Researcher: The target is a putative quinol monooxygenase from Alphaproteobacteria, and the binder is a 94-residue minibinder.

Target sequence: MMTSDGTQVVHTAHLTCTNDSLVAFRDRLLRHATISQQNEPGCLCFRVHQDVEVKTRFFLLEIYADDAALTAHRESEHYLAFRRDTADQVADRKWWFWTAKN

Starting binder: MLVFNPRERAALVERVSDEFARRVGRFARRLKREARARGLNDPDTDVKIMRAVYRFGRRVGEGLIAELERRGVDPATVAEVKRQLFRLIVQLAN

In silico complex, binder last:
Amino acid sequence: MMTSDGTQVVHTAHLTCTNDSLVAFRDRLLRHATISQQNEPGCLCFRVHQDVEVKTRFFLLEIYADDAALTAHRESEHYLAFRRDTADQVADRKWWFWTAKN
Amino acid sequence: MLVFNPRERAALVERVSDEFARRVGRFARRLKREARARGLNDPDTDVKIMRAVYRFGRRVGEGLIAELERRGVDPATVAEVKRQLFRLIVQLAN
């Protein structure tokens, strides 16, 4: 186990897709969020948000029950498929980990 | 048990993180070079490399943590190292 104390893993990401892939990327990302929540008992939250002005930019909030749950997500076939399917559609990706304070 | 003050803890976290990043980074670069040498530059290969780096990073990190625990490093310091290594695995595997 690589995370501390069995604490929930809070992960956020900013994904920016290319202009010409907007509809395809959005739809694929929403499907990925649904698949993750439906197939991973340890995926407690996977919410997708689109920037109100920069339509190619998305904000993801992901919460996993523990380190093992995030590992299961990152090793899952649906995660790997998402990365393959969107490899050419993502122009920028940034991510952060957080500690819940409540 | 070895109880670290904040300065000692920060120094240990930095040292372990640097060693971790060197080992896992070297592994990632090797895999990328090997793929390039074979002409493999497709998305499937990229994903396989990402997966391999993540798994290798997990193994290296677990070994480093186990060593700290064997030495009797206090739980709070071990927890901080765990958090940092976990962040690094995700970073290096992306």
């Amino acid at each position: 186990m690589m995370t501390s104390d069995g604490t929930q893993v809070v992960h956020t990401a900013h994904l920016t897709c290319t202009n010409d892939s907007l509809v395809a990327f959005r739809d694929r990302l929403l499907r990925h969020a649904t698949i993750s929540q439906q197939n991973e008992p340890g995926c407690l939250c996977f919410r997708v948000h689109q920037d109100v002005e920069v339509k190619t930019r998305f904000f993801l909030l992901e919460i996993y029950a523990d380190d093992a749950a995030l590992t299961a997500h990152r090793e899952s076939e649906h995660y790997l498929a998402f990365r393959r399917d969107t490899a050419d559609q993502v122009a920028d990706r940034k991510w952060w980990f957080w500690t819940a304070k409540n | 048990m070895l109880v670290f003050n904040p300065r000692e803890r920060a120094a240990l976290v930095e040292r372990v993180s640097d060693e971790f990043a060197r080992r896992v980074g070297r592994f990632a670069r090797r895999l990328k070079r090997e793929a390039r040498a074979r002409g493999l530059n497709d998305p499937d290969t990229d994903v396989k490399i990402m997966r391999a780096v993540y798994r290798f990073g997990r193994r290296v990190g677990e070994g480093l943590i186990a060593e700290l625990e064997r030495r009797g490093v206090d739980p709070a310091t071990v927890a901080e190292v765990k958090r940092q290594l976990f962040r690094l695995i995700v970073q290096l595997a992306n």

Where do they meet?

Modeller: The binder's helix 2 lies along a helical patch of the target, where Tyr79 and Leu80 sit among charged residues. Its helix 3 reaches the target's strand residues Trp95 and Phe97. Each binding verdict is a prediction from a modelled interface, so structures and outcomes alike are computed, not measured.

Researcher: The starting binder is our working design. What does R51M in helix 2 do?

Modeller: It is predicted to weaken binding. Arg51 forms a salt bridge with the target's Glu77 and rests against Leu80. Methionine keeps a long nonpolar chain but drops the charge, which may be the cost. This candidate cannot be placed reliably on the target, so its new contacts are unknown.

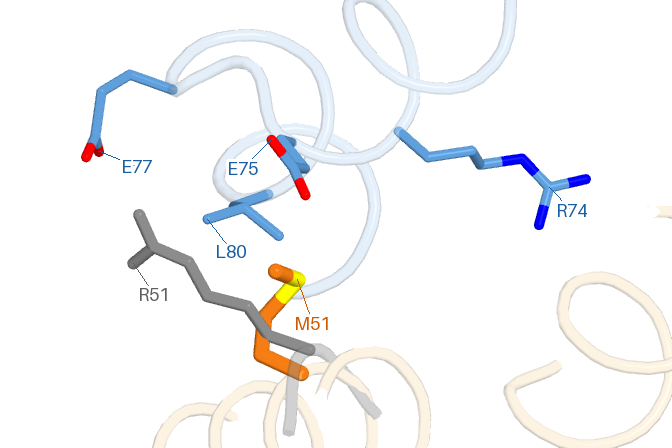
R51M, with the old side chain in gray, the new one in orange and target Arg74, Glu75, Glu77 and Leu80 in blue. Each close-up shows one of several predicted models, with close polar atoms joined by dashes; a bond that most other predictions lack is treated as absent in the text.

Researcher: What about D44N+V90G?

Modeller: Computed binding goes down, and no dependable pose emerges. Asp44 in helix 2 pairs with the target's Arg84, while Val90 in helix 3 lies against its Trp95 and Phe97. Asparagine removes a charge, and glycine removes a side chain and tends to loosen helices. Either could be responsible.

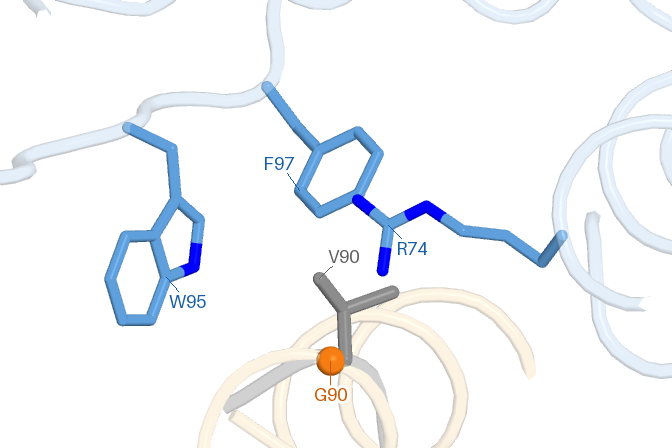
V90G laid onto the earlier pose, with target Arg74, Trp95 and Phe97.

Researcher: And D44E alone?

Modeller: Predicted affinity is lower, with the placement uncertain. Glutamate keeps the charge but is one carbon longer, so the bridge to the target's Arg84 may depend on aspartate's shorter reach.

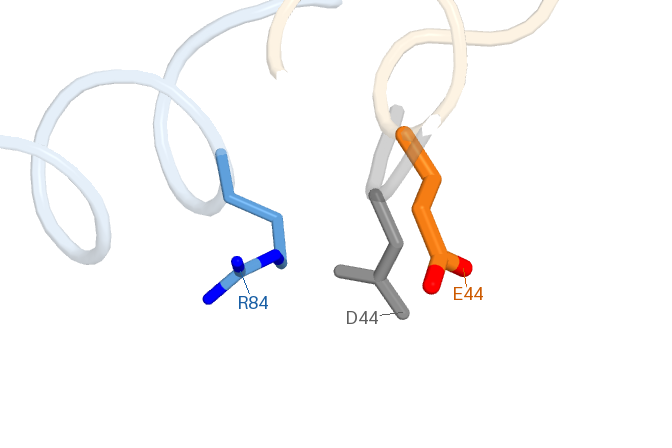
D44E with target Arg84.

Researcher: How does P43K, next door, fare?

Modeller: Computed binding is about the same, and the swap is not kept. Lysine touches the target's Ala87 as proline does. Elsewhere, binder Leu85 and Ile89 lose contact with target Met2, and binder Val90 with target Trp95, at no evident net cost.

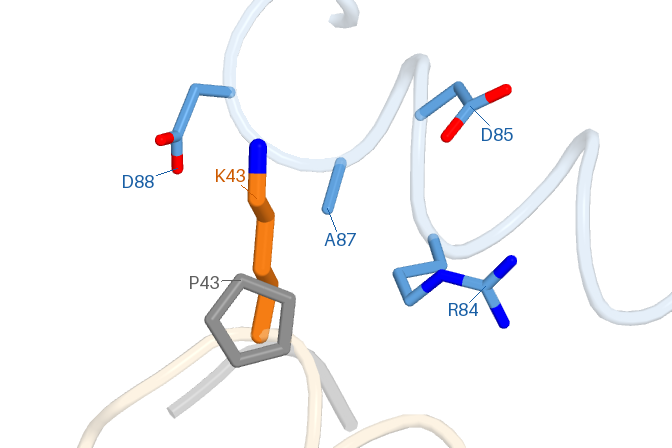
P43K with target Arg84, Asp85, Ala87 and Asp88.

Researcher: What comes of V47L+Q91N?

Modeller: The predicted effect is negative. Val47 in helix 2 nestles among the target's Leu80, Arg83 and Arg84, and Gln91 in helix 3 meets its Trp95. Leucine might crowd the first spot, or asparagine fall short of the second, but there is no trustworthy pose to check.

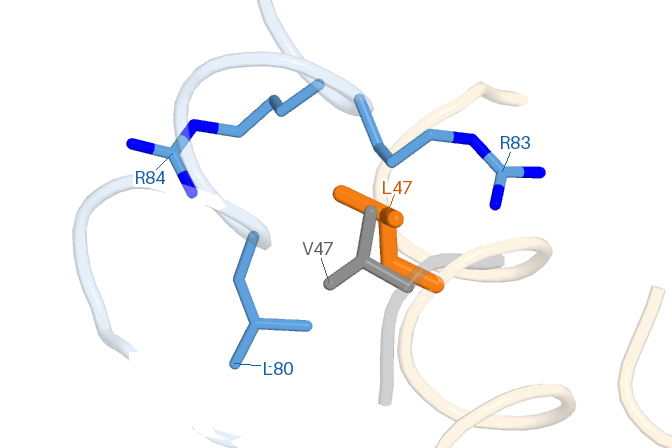
V47L with target Leu80, Arg83 and Arg84.

Researcher: And V47F by itself?

Modeller: It is predicted to weaken binding, and the candidate has no clear placement. An aromatic ring is plausibly too bulky for the space valine fills between the target's leucine and arginines.

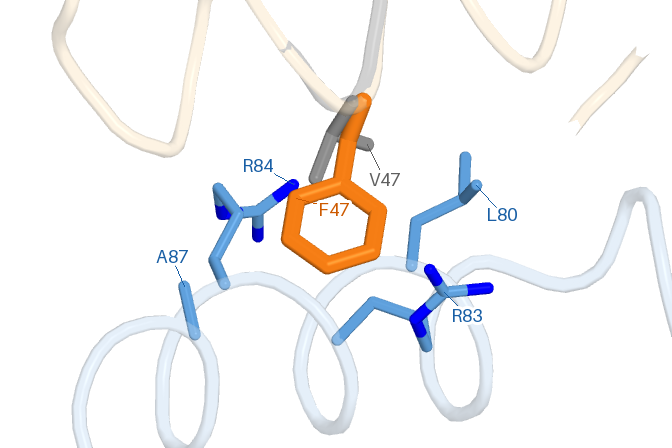
V47F laid onto the earlier pose, with target Leu80, Arg83, Arg84 and Ala87.

Researcher: What does L85W do in helix 3?

Modeller: Computed binding goes down. Leu85 touches Met2 at the target's N-terminus. Since P43K loses that contact harmlessly, tryptophan's bulk is the likelier problem, though the unresolved pose leaves this open.

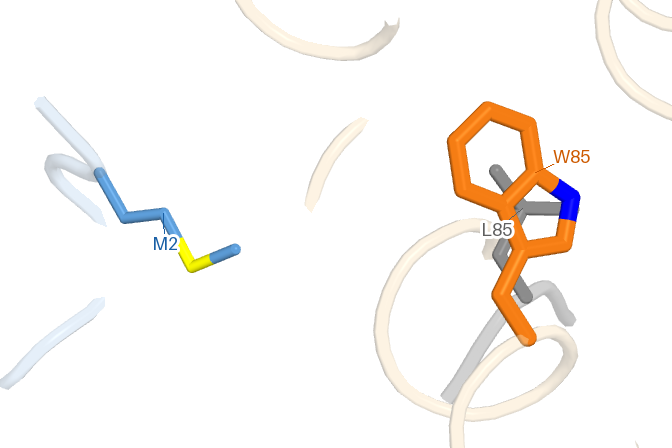
L85W with target Met2.

Researcher: How about P43M?

Modeller: Predicted affinity is lower, without a reliable pose. Lysine can replace proline against the target's Ala87, so losing the ring is not enough to explain this, and the contacts offer no other reason.

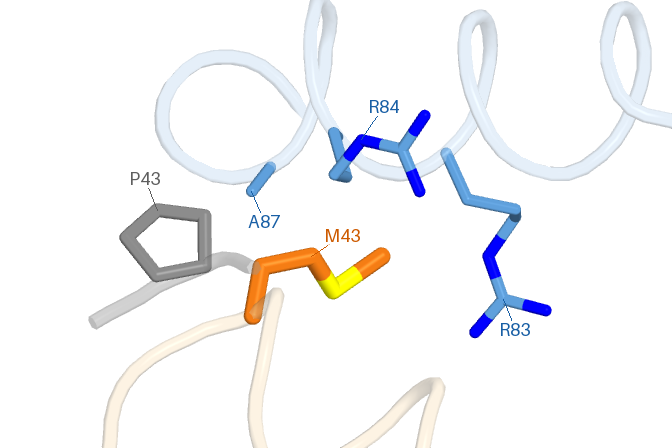
P43M with target Arg83, Arg84 and Ala87.

Researcher: What happens with V47I+M50D?

Modeller: The pair is predicted to weaken binding and leaves the placement in doubt. Met50 in helix 2 lies against the target's Tyr79 and Arg83. A short, charged aspartate would probably cover that ring poorly, but isoleucine also adds bulk at binder position 47, so the blame cannot be assigned.

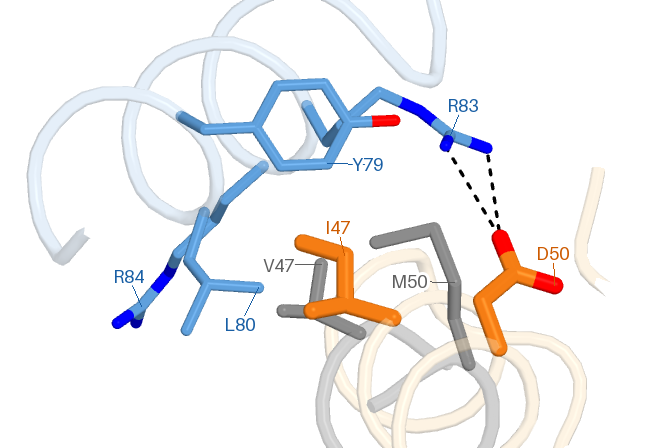
V47I+M50D with target Tyr79, Leu80, Arg83 and Arg84.

Researcher: And R58Q+K82E?

Modeller: The predicted effect is negative, with no dependable view of the new contacts. Arg58 in helix 2 hydrogen-bonds to the target's Thr71, and Lys82 in helix 3 meets its Met2 and Thr3. Shortening the first, or making the binder less positive near an acidic stretch of the target, could matter.

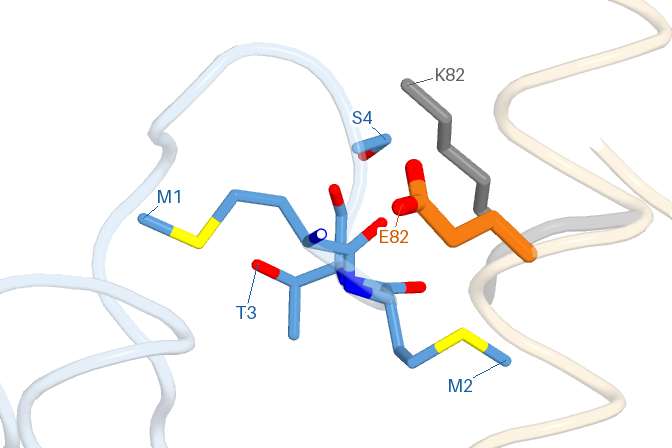
K82E laid onto the earlier pose, with target Met1, Met2, Thr3 and Ser4.

Researcher: What about D44Y+I89R?

Modeller: Computed binding goes down. Tyrosine cannot keep the salt bridge to the target's Arg84, and arginine puts a charge where helix 3's Ile89 touches the target's nonpolar Met2. Both are plausible costs, though the candidate's position is unresolved.

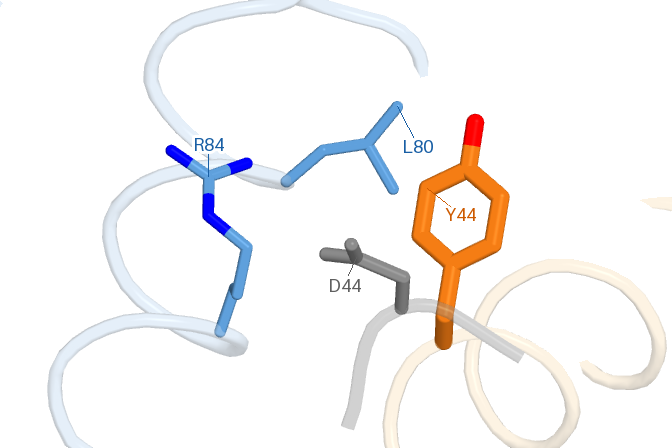
D44Y with target Leu80 and Arg84.

Researcher: How does R51E+Q91W do?

Modeller: Predicted affinity is lower, and the pose is uncertain. Glutamate could repel the target's Glu77, which fits R51M in suggesting that position 51 favors a positive charge. The large new ring beside the target's Trp95 may also contribute.

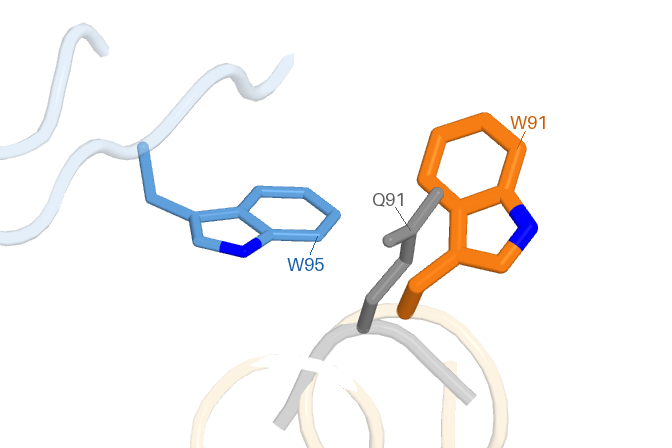
Q91W laid onto the earlier pose, with target Trp95.

Researcher: What does D46R in helix 2 do?

Modeller: It is predicted to strengthen binding greatly, and this candidate becomes the working design. Asp46 has no lasting contact with the target. Arginine reaches across to form a salt bridge with the target's Asp88 and a hydrogen bond to the backbone of Ala87. Its length and positive charge seem to turn an idle position into an anchor. Binder Leu85 and Ile89 lose contact with target Met2, again suggesting those contacts are dispensable.

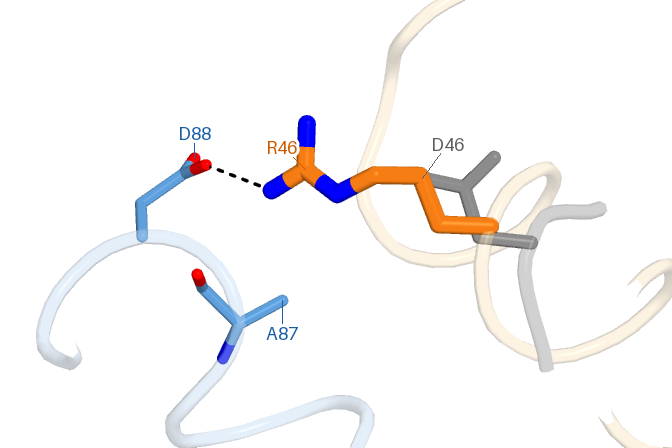
D46R with target Ala87 and Asp88.

Researcher: From there, what about R83N+V90I in the binder's helix 3?

Modeller: Computed binding goes down. The binder's Arg83 only grazes target Asp67, and asparagine only grazes target Met2. Isoleucine meets the target's Arg74 and Phe97, just as valine does in the working design. These contacts do not explain the drop.

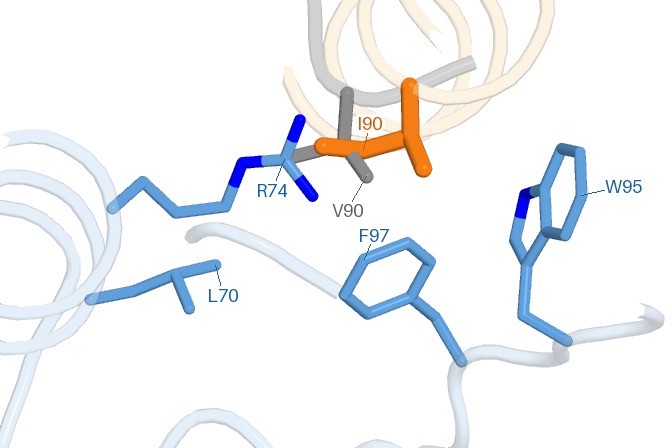
V90I with target Leu70, Arg74, Trp95 and Phe97.

Researcher: And R58N+A79G?

Modeller: Predicted affinity is much lower. In the working design, Arg58 rests on the target's Thr71 and forms a salt bridge with Glu75, whereas asparagine makes only a hydrogen bond to Glu75. Glycine loses Ala79's faint touch on target Asp5 and may loosen helix 3. Binder Tyr54 also parts from target Glu75, and binder Val90 and Asn94 from target Arg74, suggesting that the pair disturbs the wider interface.

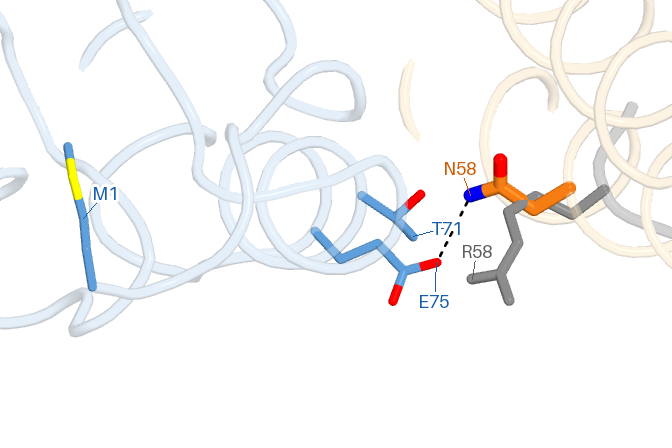
R58N with target Met1, Thr71 and Glu75.

Researcher: What comes of P43I?

Modeller: The predicted effect is strongly negative, with no credible pose. Isoleucine branches close to the backbone and may fit badly where proline meets the target's Ala87. That cannot be the whole story at this position, since unbranched methionine also fares poorly.

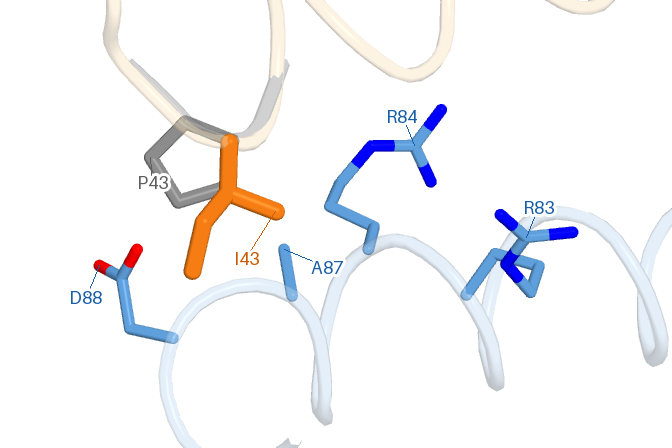
P43I laid onto the earlier pose, with target Arg83, Arg84, Ala87 and Asp88.

Researcher: How about M50Y+Q91H?

Modeller: Computed binding goes up, and both swaps join the working design. Tyr50 keeps methionine's contacts with the target's Tyr79 and Arg83 and adds Leu80. His91 stays against the target's Trp95, gains a hydrogen bond to it and reaches Phe97. Binder Arg46 also settles against target Ala87. Both rings plausibly cover more of the target's nonpolar surface, but neither can be credited alone.

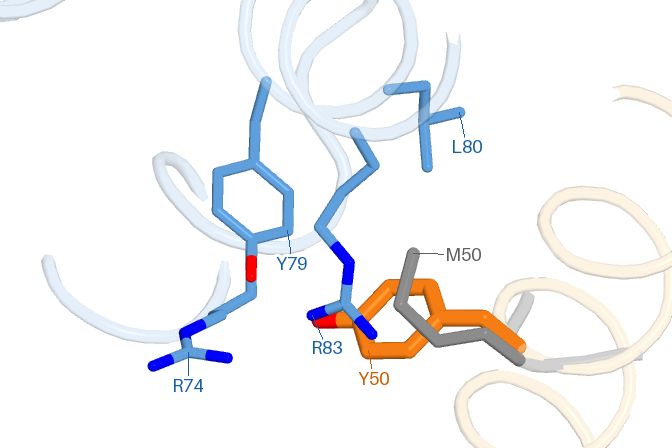
M50Y with target Arg74, Tyr79, Leu80 and Arg83.

Researcher: What does K82R do?

Modeller: Predicted affinity is essentially unchanged, so lysine stays. Either side chain only brushes the target's Asp67, which suggests a peripheral position. Binder Tyr54 gains a contact with target Thr71 without a clear benefit.

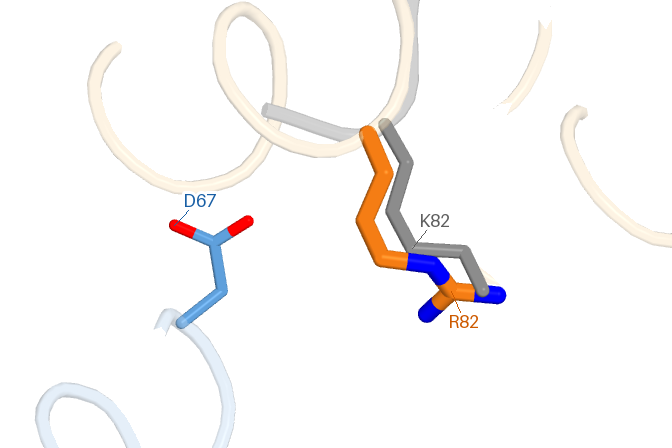
K82R with target Asp67.

Researcher: And Y54F+R87F?

Modeller: Together they are predicted to weaken binding sharply. In helix 2, Phe54 keeps tyrosine's contacts with the target's Arg74 and Glu75 and adds Thr71. In helix 3, Phe87 still meets the target's Phe97 but loses arginine's salt bridge to Asp67. That bridge is the most visible loss, although removing tyrosine's hydroxyl could matter too.

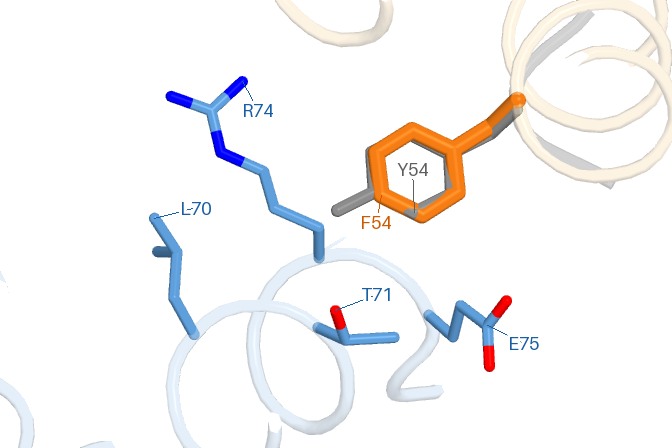
Y54F with target Leu70, Thr71, Arg74 and Glu75.

Researcher: Which design comes out best overall?

Modeller: The one carrying D46R+M50Y+Q91H. Its predicted affinity is much higher than the starting binder's, and its interface is modelled with confidence.

Final binder: MLVFNPRERAALVERVSDEFARRVGRFARRLKREARARGLNDPDTRVKIYRAVYRFGRRVGEGLIAELERRGVDPATVAEVKRQLFRLIVHLAN

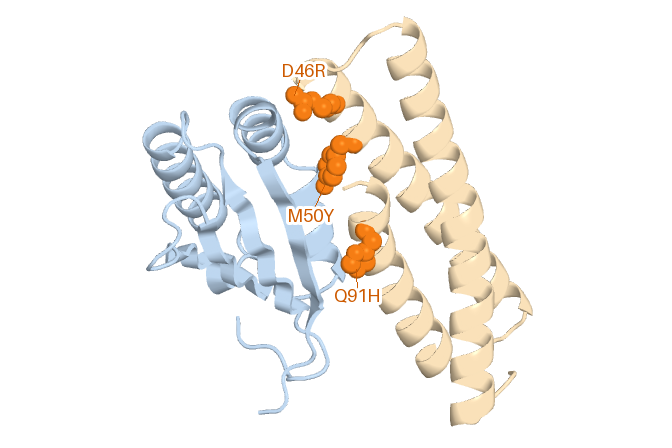
The final complex, with the target pale blue, the binder pale orange and the side chains changed by D46R+M50Y+Q91H as orange spheres.

Researcher: So what does this target want from a binder?

Modeller: The predictions favor matched charges around close nonpolar packing. Binder arginines at 46, 58 and 87 pair with the target's Asp88, Glu75 and Asp67, respectively, and a short aspartate at 44 pairs with its Arg84. Arginine is also favored at 51, though in the final model it only rests against target Leu80.

For packing, they favor a compact valine at 47 and tyrosine at 50 against the target's Leu80 and Arg83, with valine at 90 and histidine at 91 over its aromatic strand. Binder Tyr54 lies against target Arg74 and Glu75, and binder Asn94 hydrogen-bonds to target Arg74 and Arg83. The preferences at 50, 54, 58, 87, 90 and 91 rest on paired swaps, so they are less certain.

The predictions argue against removing those charges, enlarging the binder's Val47 or Leu85, or replacing its Pro43 with methionine or isoleucine. Even a conservative swap needs care, because reach appears to matter as well as charge.